Editing a nanobody against a bacterial tRNA-binding region

The target was a tRNA-binding region from Alphaproteobacteria, possibly a single domain of a larger protein. Its site combined strand residues with loops and offered basic, acidic, polar and hydrophobic side chains. The binder was a nanobody (VHH) of 122 residues.

Target sequence: MSEAATISWADFEKVDIRSGTIVEAVPFPEARKPAYKLKIDFGEKIGIKKSSAQITRHYTPEQLIGKQVMAVVNFPPRQIGPFMSEVLTLGMPDEDGEVVLAAIDKPVPNGGKLF

Starting nanobody: QVQLQESGGGLVQAGGSLRLSCAASGTDLSLLKTGWYRQAPGKERELVAGIKSSGRTDYADSVKGRFTISRDNAKNTVYLQMNSLKPEDTAVYYCAVKGFDYETMDANKYYWGQGTQVTVSS

Predicted complex (target, then binder):
């Protein structure tokens, strides 16, 4: 595959990615695939947002509480059964295709903008 | 769009060999987990062999020592070399990759090929 098309700074800025702290993680039994329902604190301006994430292979709810993650905050919300998912918690696959979270290496304020 | 195309199936006598190919477009197989699955009539689809993005492989007990999965990154193709074939290996063989579906935001989405028939006669 040859090199993909390039983007502009304006293109990059369209995707609003913020740091947040997971404050709640519970099982999502209504989801068709294993997932957690998360509440993530993005600071005073953005607030606490809900996210559904398919991260049950590598993480327990206890491991998730207090963890700082990255999320896209400017997608339209998605209804998943009774749950409204408001942000996309970011991750990438490990060698088995199981999701590993994109996490914050050192503490940052909630709501920090990824540049 | 992710597309997978299997080839190499056919009719073979017991003890024979076949090599299946799974050519991919719209994705880079070196970054994903790819597997060969099979489904015999009246049975559930089962994993036969897998190759991880790292290149590590695993196999169902029923095919260990007889089947070998491999990947050619330059051709973006995964192979299943099937030796010492038995009538019990008769099935439709599918390749699948585990990827991300951007339309549904599903991180555990499997993309499947159309399947290729393998028939092992006794």
């Amino acid at each position: 595959m040859s090199e993909a098309a390039t983007i502009s700074w304006a293109d990059f800025e369209k995707v609003d990615i913020r740091s947040g702290t997971i404050v709640e993680a519970v099982p999502f039994p209504e989801a068709r695939k294993p997932a957690y329902k998360l509440k993530i604190d993005f600071g005073e301006k953005i607030g606490i947002k809900k996210s559904s994430a398919q991260i049950t292979r590598h993480y327990t709810p206890e491991q998730l509480i207090g963890k700082q993650v990255m999320a896209v905050v400017n997608f339209p919300p998605r209804q998943i059964g009774p749950f409204m998912s408001e942000v996309l918690t970011l991750g990438m696959p490990d060698e088995d295709g199981e999701v590993v979270l994109a996490a914050i290496d050192k503490p940052v304020p909630n709501g920090g903008k990824l540049f | 769009q992710v597309q997978l195309q299997e080839s190499g199936g056919g009719l073979v006598q017991a003890g024979g060999s076949l090599r299946l190919s799974c050519a991919a477009s719209g994705t880079d197989l070196s970054l994903l987990k790819t597997g060969w699955y099979r489904q015999a009539p009246g049975k559930e689809r089962e994993l036969v062999a897998g190759i991880k993005s790292s290149g590590r492989t695993d196999y169902a007990d029923s095919v260990k020592g007889r089947f070998t999965i491999s990947r050619d990154n330059a051709k973006n193709t995964v192979y299943l070399q099937m030796n010492s074939l038995k009538p019990e290996d008769t099935a439709v063989y599918y390749c699948a990759v585990k990827g991300f579906d951007y339309e549904t935001m599903d991180a555990n989405k499997y993309y499947w090929g159309q399947g290729t028939q393998v028939t092992v006669s006794s």

Numbering runs sequentially along each chain and follows no antibody scheme. Both chains have a K33, so watch which one is meant. At the start, the binder's CDR1 and CDR2 faced target E95 and D96, while CDR3 reached target K33, Q54, F75, R78, L88, G97 and E98. In each round, edits were made to the binder in the best design so far, and the result was compared with that design. All structures and outcomes here came from prediction, and none was confirmed by experiment.

1. The edits were K33->R/K52->P/A107->V/N108->D, and the variant ranked worse. It had no reliable modelled pose, so only the old contacts offer clues. Binder K33 in CDR1 had rested against target D96, and K52 in CDR2 had formed a salt bridge with it. In CDR3, A107 and N108 had hydrogen-bonded to target Q54. Proline cannot make that salt bridge and restricts the backbone, so it was a plausible culprit, but the edits could not be separated. The starting design was kept.

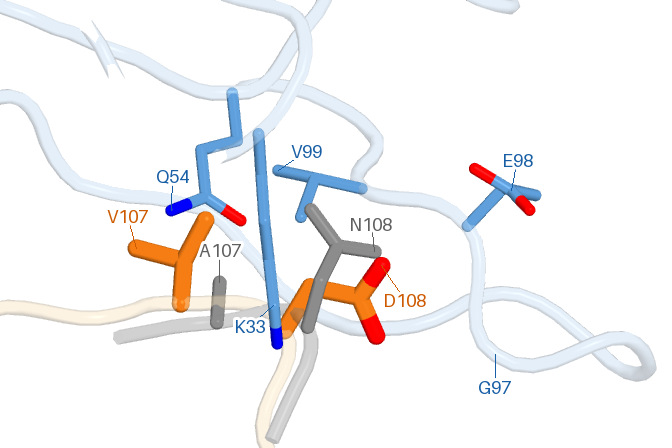
Binder edits N108->D and A107->V near target K33, Q54, G97, E98 and V99, with old side chains in gray, new ones in orange and target residues in blue. Throughout, dashed lines are the polar contacts of just the one model drawn; the text goes by what most predictions agree on, which may be fewer bonds.

2. The edit was M105->E in CDR3, and it was predicted to be helpful. Methionine had lain against target F75, R78 and L88. Glutamate kept the L88 contact and added a hydrogen bond to target S85, while binder N108 shifted its packing from target Q54 to K33. The spot looked hydrophobic, but with a serine hydroxyl and an arginine nearby it probably suited a carboxylate better. E105 was carried forward.

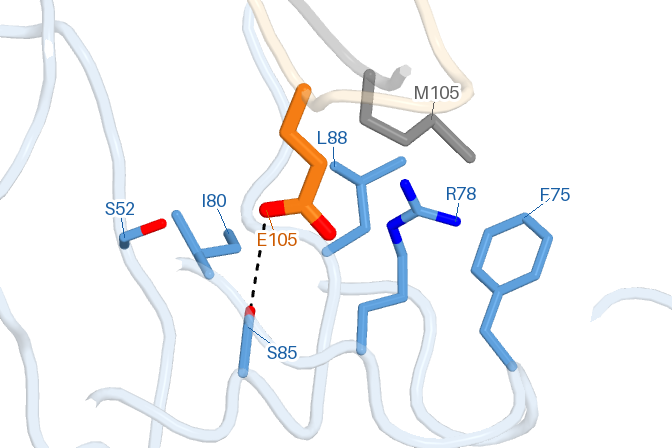
Binder edit M105->E among target S52, F75, R78, I80, S85 and L88.

3. The edits were S54->T/Y102->F, and the ranking was essentially unchanged. In CDR2, threonine kept the hydroxyl, and with it serine's hydrogen bond and packing with target E95. In CDR3, Y102 had only grazed target L88, and phenylalanine made no consistent contact. A salt bridge appeared between binder K33 and target D96 without any evident benefit. Neither edit was kept.

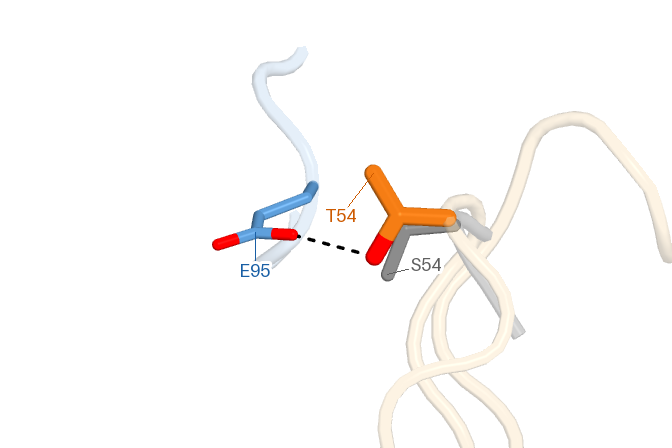
Binder edit S54->T beside target E95.

4. The edits were A107->S/N108->Q, both in CDR3, and the result was superior by the score. Serine retained the backbone hydrogen bond to target Q54 and replaced alanine's packing with a side-chain hydrogen bond. Glutamine retained the backbone bonds to target K33 and Q54. Its longer side chain packed against Q54 and bonded to the backbone of target G97, giving up asparagine's side-chain bond to Q54. Binder K98 meanwhile switched its hydrogen bond from target G97 to the D96 backbone. The pair seemed to fit this polar patch well, though neither edit could be credited alone. Both were carried forward.

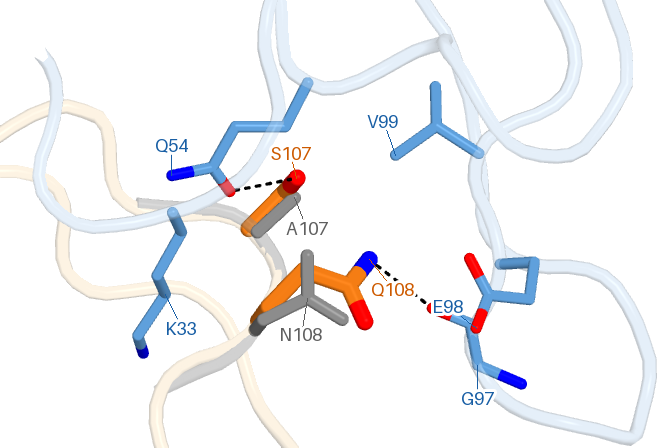
Binder edits N108->Q and A107->S near target K33, Q54, G97, E98 and V99.

5. The edits were K52->T/Y102->L/E103->G/D106->S, and the predicted effect was strongly negative. No trustworthy pose emerged. Binder K52 had been salt-bridged to target D96, while D106 in CDR3 had been salt-bridged to target K33 and hydrogen-bonded to Q54. Neutral threonine and serine could not replace those charge pairs. Glycine may also have loosened the loop where binder E103 had bonded to target R78 through its backbone. The variant was dropped.

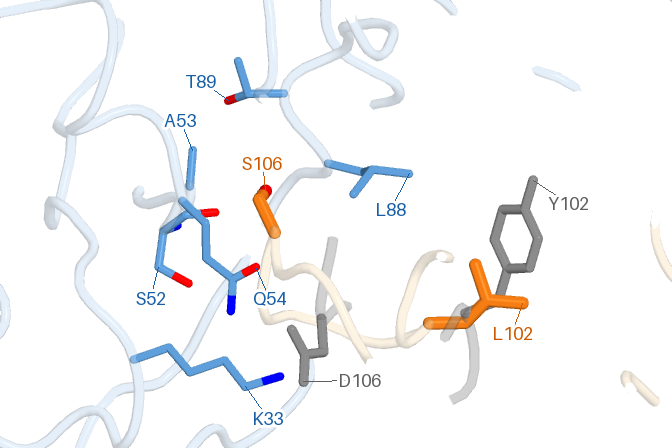
Binder edits D106->S and Y102->L, with the variant laid onto the earlier design's pose, near target K33, S52, Q54 and L88.

6. The edits were R56->L/Y102->D, and the variant ranked far worse, with no dependable pose. Binder R56 in CDR2 had formed a salt bridge with target E95, which leucine could not do. Y102 had only brushed target R78, but swapping a large ring for a small acid could have altered the shape of CDR3. Either change might have been responsible, and both were discarded.

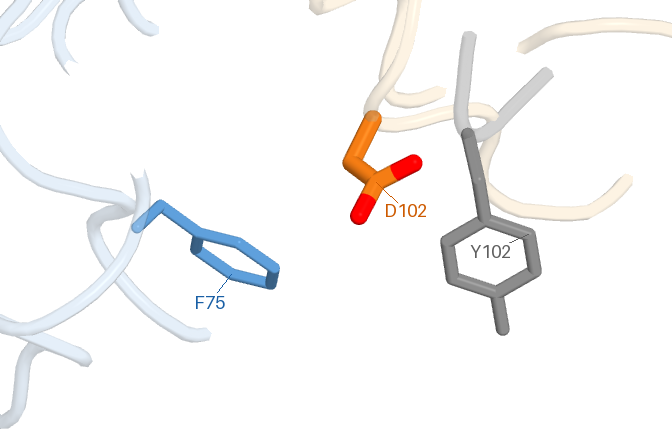
Binder edit Y102->D near target F75.

7. The edits were E103->D/D106->P, and the result was expected to be a much weaker binder. Proline lay against target T89, and the bonds from D106 to target K33 and Q54 were gone. D103 lost the backbone hydrogen bond to target R78. The damage spread to neighbours: binder S107 lost its hydrogen bonds to Q54 and merely packed against it, and E105 no longer leaned on R78. Proline has neither a charge nor a backbone NH, so it may have unsettled this whole stretch, although D103 could have contributed. Neither edit was kept.

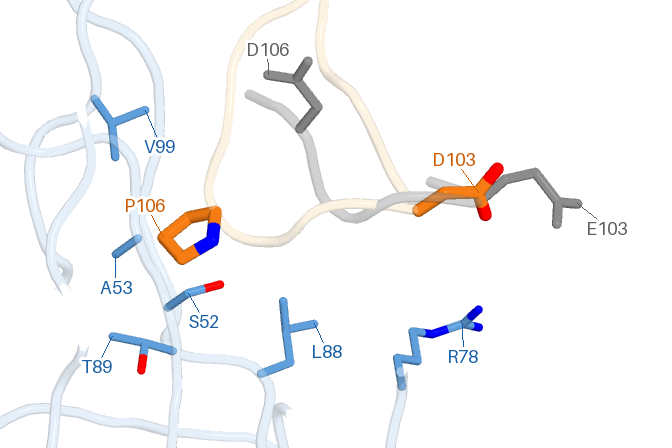
Binder edits D106->P and E103->D, with the old binder laid onto the new pose, near target S52, R78, L88 and T89.

8. The edits were S54->E/D106->E, and they were predicted to be very harmful. The variant could not be placed with confidence. At binder position 54, an acid replaced the hydroxyl that had bonded to target E95, which would invite repulsion. At 106 the charge survived, but the longer side chain may have fitted poorly between target K33 and Q54. Since either explanation was possible, this did not prove that glutamate was unacceptable at 106. The variant was dropped.

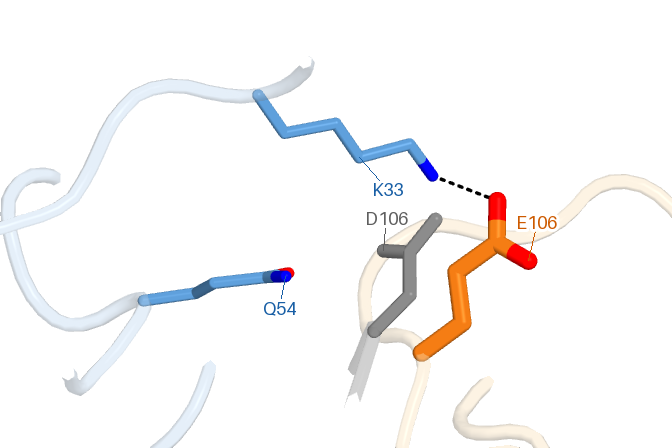
Binder edit D106->E beside target K33 and Q54.

9. The edits were T27->V/E103->Q, and the predicted effect was neutral. Binder position 27 in CDR1 had no lasting contact with the target before or after. Q103 made the same backbone hydrogen bond to target R78 as glutamate had, which suggested that the charge here mattered little. The best design so far stayed as it was.

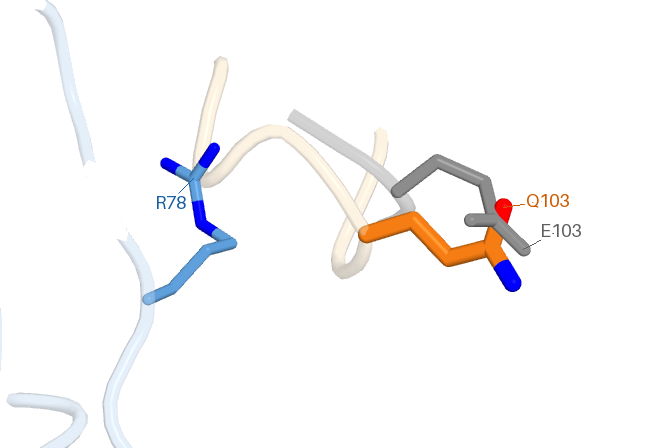
Binder edit E103->Q beside target R78.

10. The edits were G26->A/T27->S/S54->N/D106->K, and the variant was far inferior by the score. It gave no reliable pose. Binder G26 and T27 had made no regular target contact, whereas S54 had bonded to target E95. The likeliest problem was the charge reversal at 106, which put a lysine where aspartate had paired with target K33, close to target R32. That remained an inference, and none of the edits was kept.

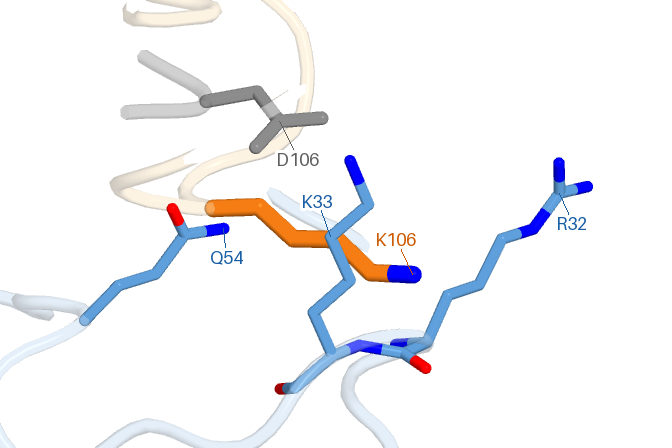
Binder edit D106->K, with the variant laid onto the earlier design's pose, near target R32, K33 and Q54.

11. The edits were T104->D/K109->R, both in CDR3, and the variant ranked far worse, again without a credible pose. Binder T104 had only skimmed target R78 and I80, and K109 had only skimmed target K33. Such light contacts did not explain so large a loss. Both edits were discarded.

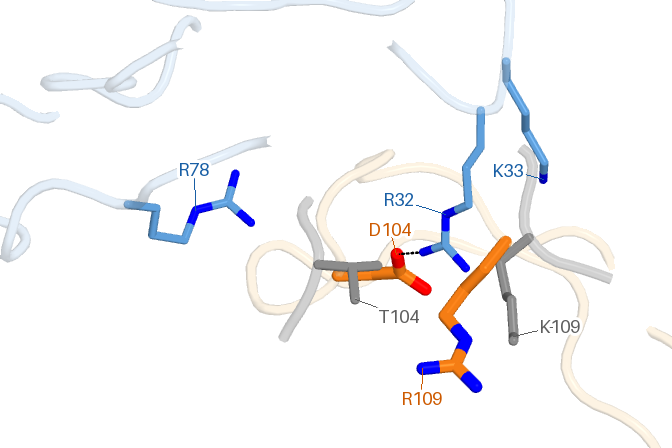
Binder edits T104->D and K109->R near target R32, K33 and R78.

12. The edits were K98->R/E103->L in CDR3, and they were predicted to be harmless but no improvement. Arginine kept lysine's salt bridge with target E98 and its bond to the D96 backbone, while losing the packing against G97. Leucine lost the backbone bond to target R78. Elsewhere, binder Y102 settled against target F75 and R78, E105 gained a bond to target S52 but left L88, and Q108 lost its bond to target G97. Gains and losses may have cancelled, and the edits were not kept.

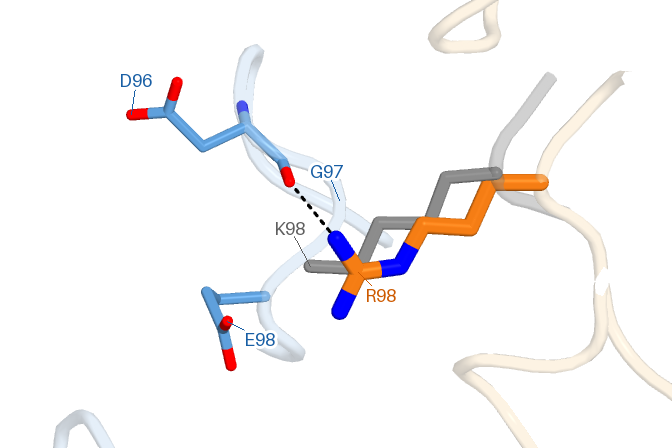
Binder edit K98->R near target D96, G97 and E98.

13. The edit was S54->T alone, and the variant ranked about the same. Threonine reproduced serine's hydrogen bond and packing with target E95. As in round 3, the extra methyl group seemed to be tolerated without adding much. The edit was not kept.

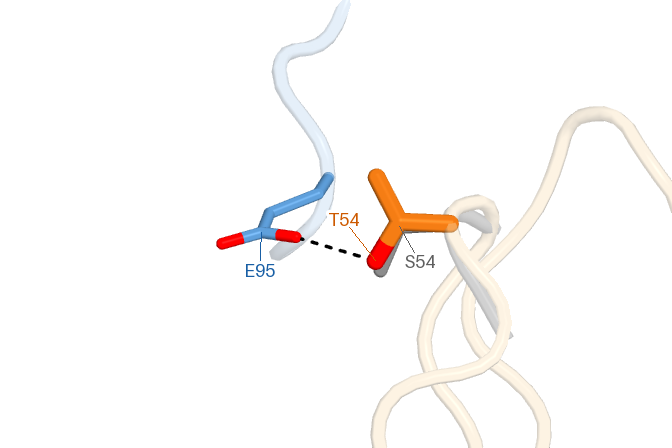
Binder edit S54->T next to target E95.

14. The edit was L31->T in CDR1, and it made no real difference to the score. Both residues made only glancing contact with target P93, so this peripheral position apparently had little need of a large hydrophobic side chain. The best design so far was unchanged.

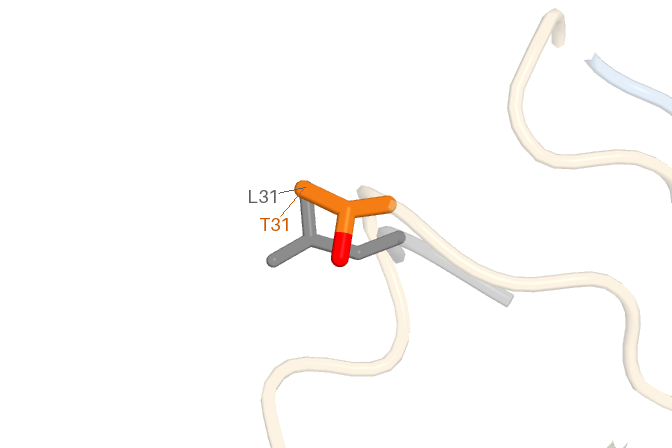
Binder edit L31->T, with no target residue close enough to be drawn.

15. The edits were L31->T/S54->T/Y102->F/K109->H, and the result was expected to be a stronger binder. The contacts did not explain why. T54 bonded to target E95 as before, while T31, F102 and H109 only grazed target P93, R78 and K33, respectively. The first three edits had been neutral in earlier rounds, which drew attention to H109, where losing a positive charge near target K33 might ease repulsion. It was never tested alone, however, and small effects could have added up. All four were carried forward.

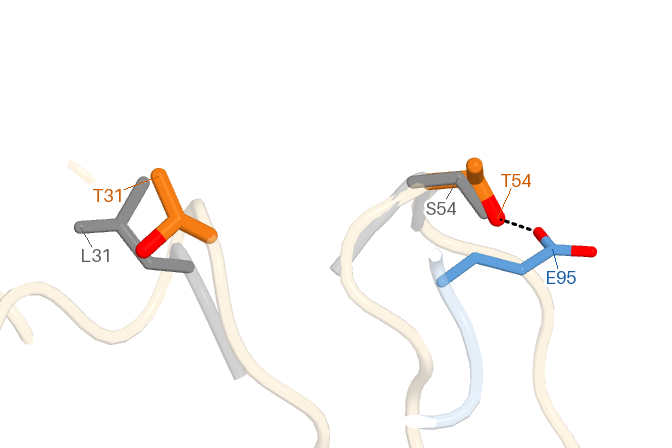
Binder edits S54->T and L31->T, shown with target E95.

16. The edits were F102->I/D106->Y, and the predicted effect was strongly negative. No convincing pose was found. Binder F102 had made only slight contact with target R78, whereas D106 had held the salt bridge to target K33 and the hydrogen bond to Q54. A bulky, uncharged tyrosine was probably a poor substitute, though losing the ring at 102 could also have mattered. The variant was dropped.

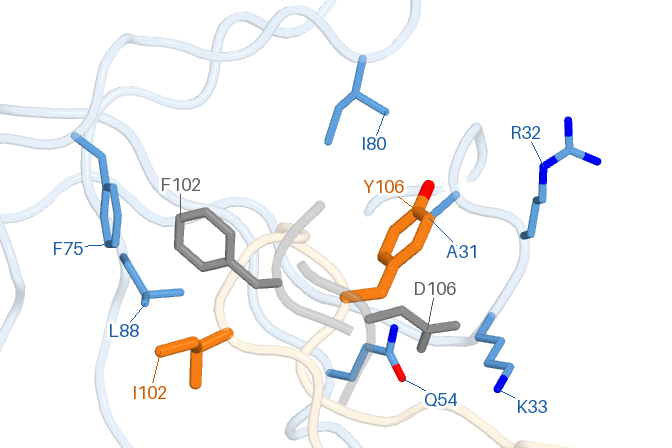
Binder edits D106->Y and F102->I near target R32, K33, Q54, F75, I80 and L88.

17. The edits were D28->I/K33->I in CDR1, and the variant ranked better. Binder position 28 had no stable target contact either way. Binder K33 had rested against target D96, and isoleucine packed against both E95 and D96. In CDR3, F100 gained packing on target L88, F102 gained packing on R78, and E105 bonded to target S52. Binder K52 lost its packing on D96 but kept the salt bridge, while K98 lost its packing on target G97 and its bridge to E98. A snug fit at 33 may have mattered more than a positive charge, but I28 could also have helped. Both edits were kept.

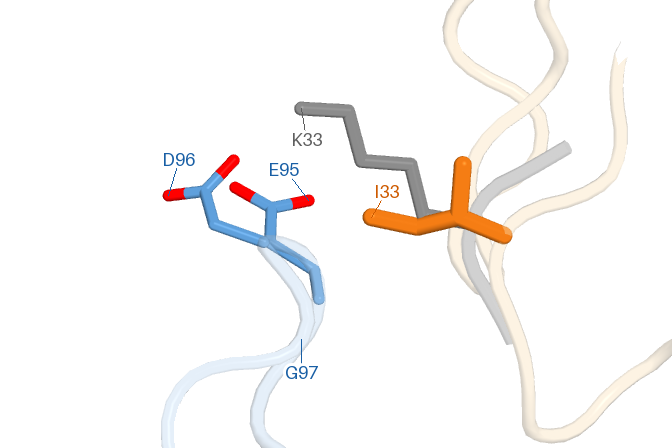
Binder edit K33->I near target E95, D96 and G97.

The round 17 design was the best overall. It ranked far better than the start and had a confidently predicted interface. It carried D28->I/L31->T/K33->I/S54->T/Y102->F/M105->E/A107->S/N108->Q/K109->H.

Final nanobody: QVQLQESGGGLVQAGGSLRLSCAASGTILSTLITGWYRQAPGKERELVAGIKSTGRTDYADSVKGRFTISRDNAKNTVYLQMNSLKPEDTAVYYCAVKGFDFETEDSQHYYWGQGTQVTVSS

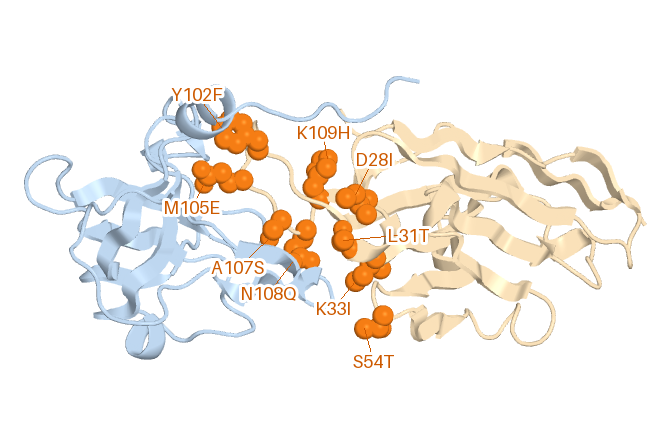
The final complex, with the target in pale blue, the binder in pale orange and the side chains that differ from the start as orange spheres.

For this target, the predictions favored a polar stretch at binder positions 105 to 108. Glutamate at 105 was the only improvement traced to a single edit, and in the final model it bonded to target S52 and S85 and formed a salt bridge with R78. Aspartate at 106 paired with target K33 and Q54. Every variant that replaced it ranked far worse, although each carried other edits too. Serine at 107 and glutamine at 108 extended the hydrogen bonding to target K33, Q54 and G97.

At the target's acidic E95 and D96, the predictions favored positive charges at binder 52 and 56, a small hydroxyl side chain at 54, and isoleucine at 33, which arrived together with I28. Aromatic rings at binder 100 and 102 covered target L88, F75 and R78, and non-aromatic residues at 102 appeared only in poorly ranked combinations. Binder positions 27 and 31 tolerated some change, as did 98 and 103. The predictions argued against replacing D106, removing the CDR2 positive charges, placing an acid opposite target E95, or combining D104 with R109.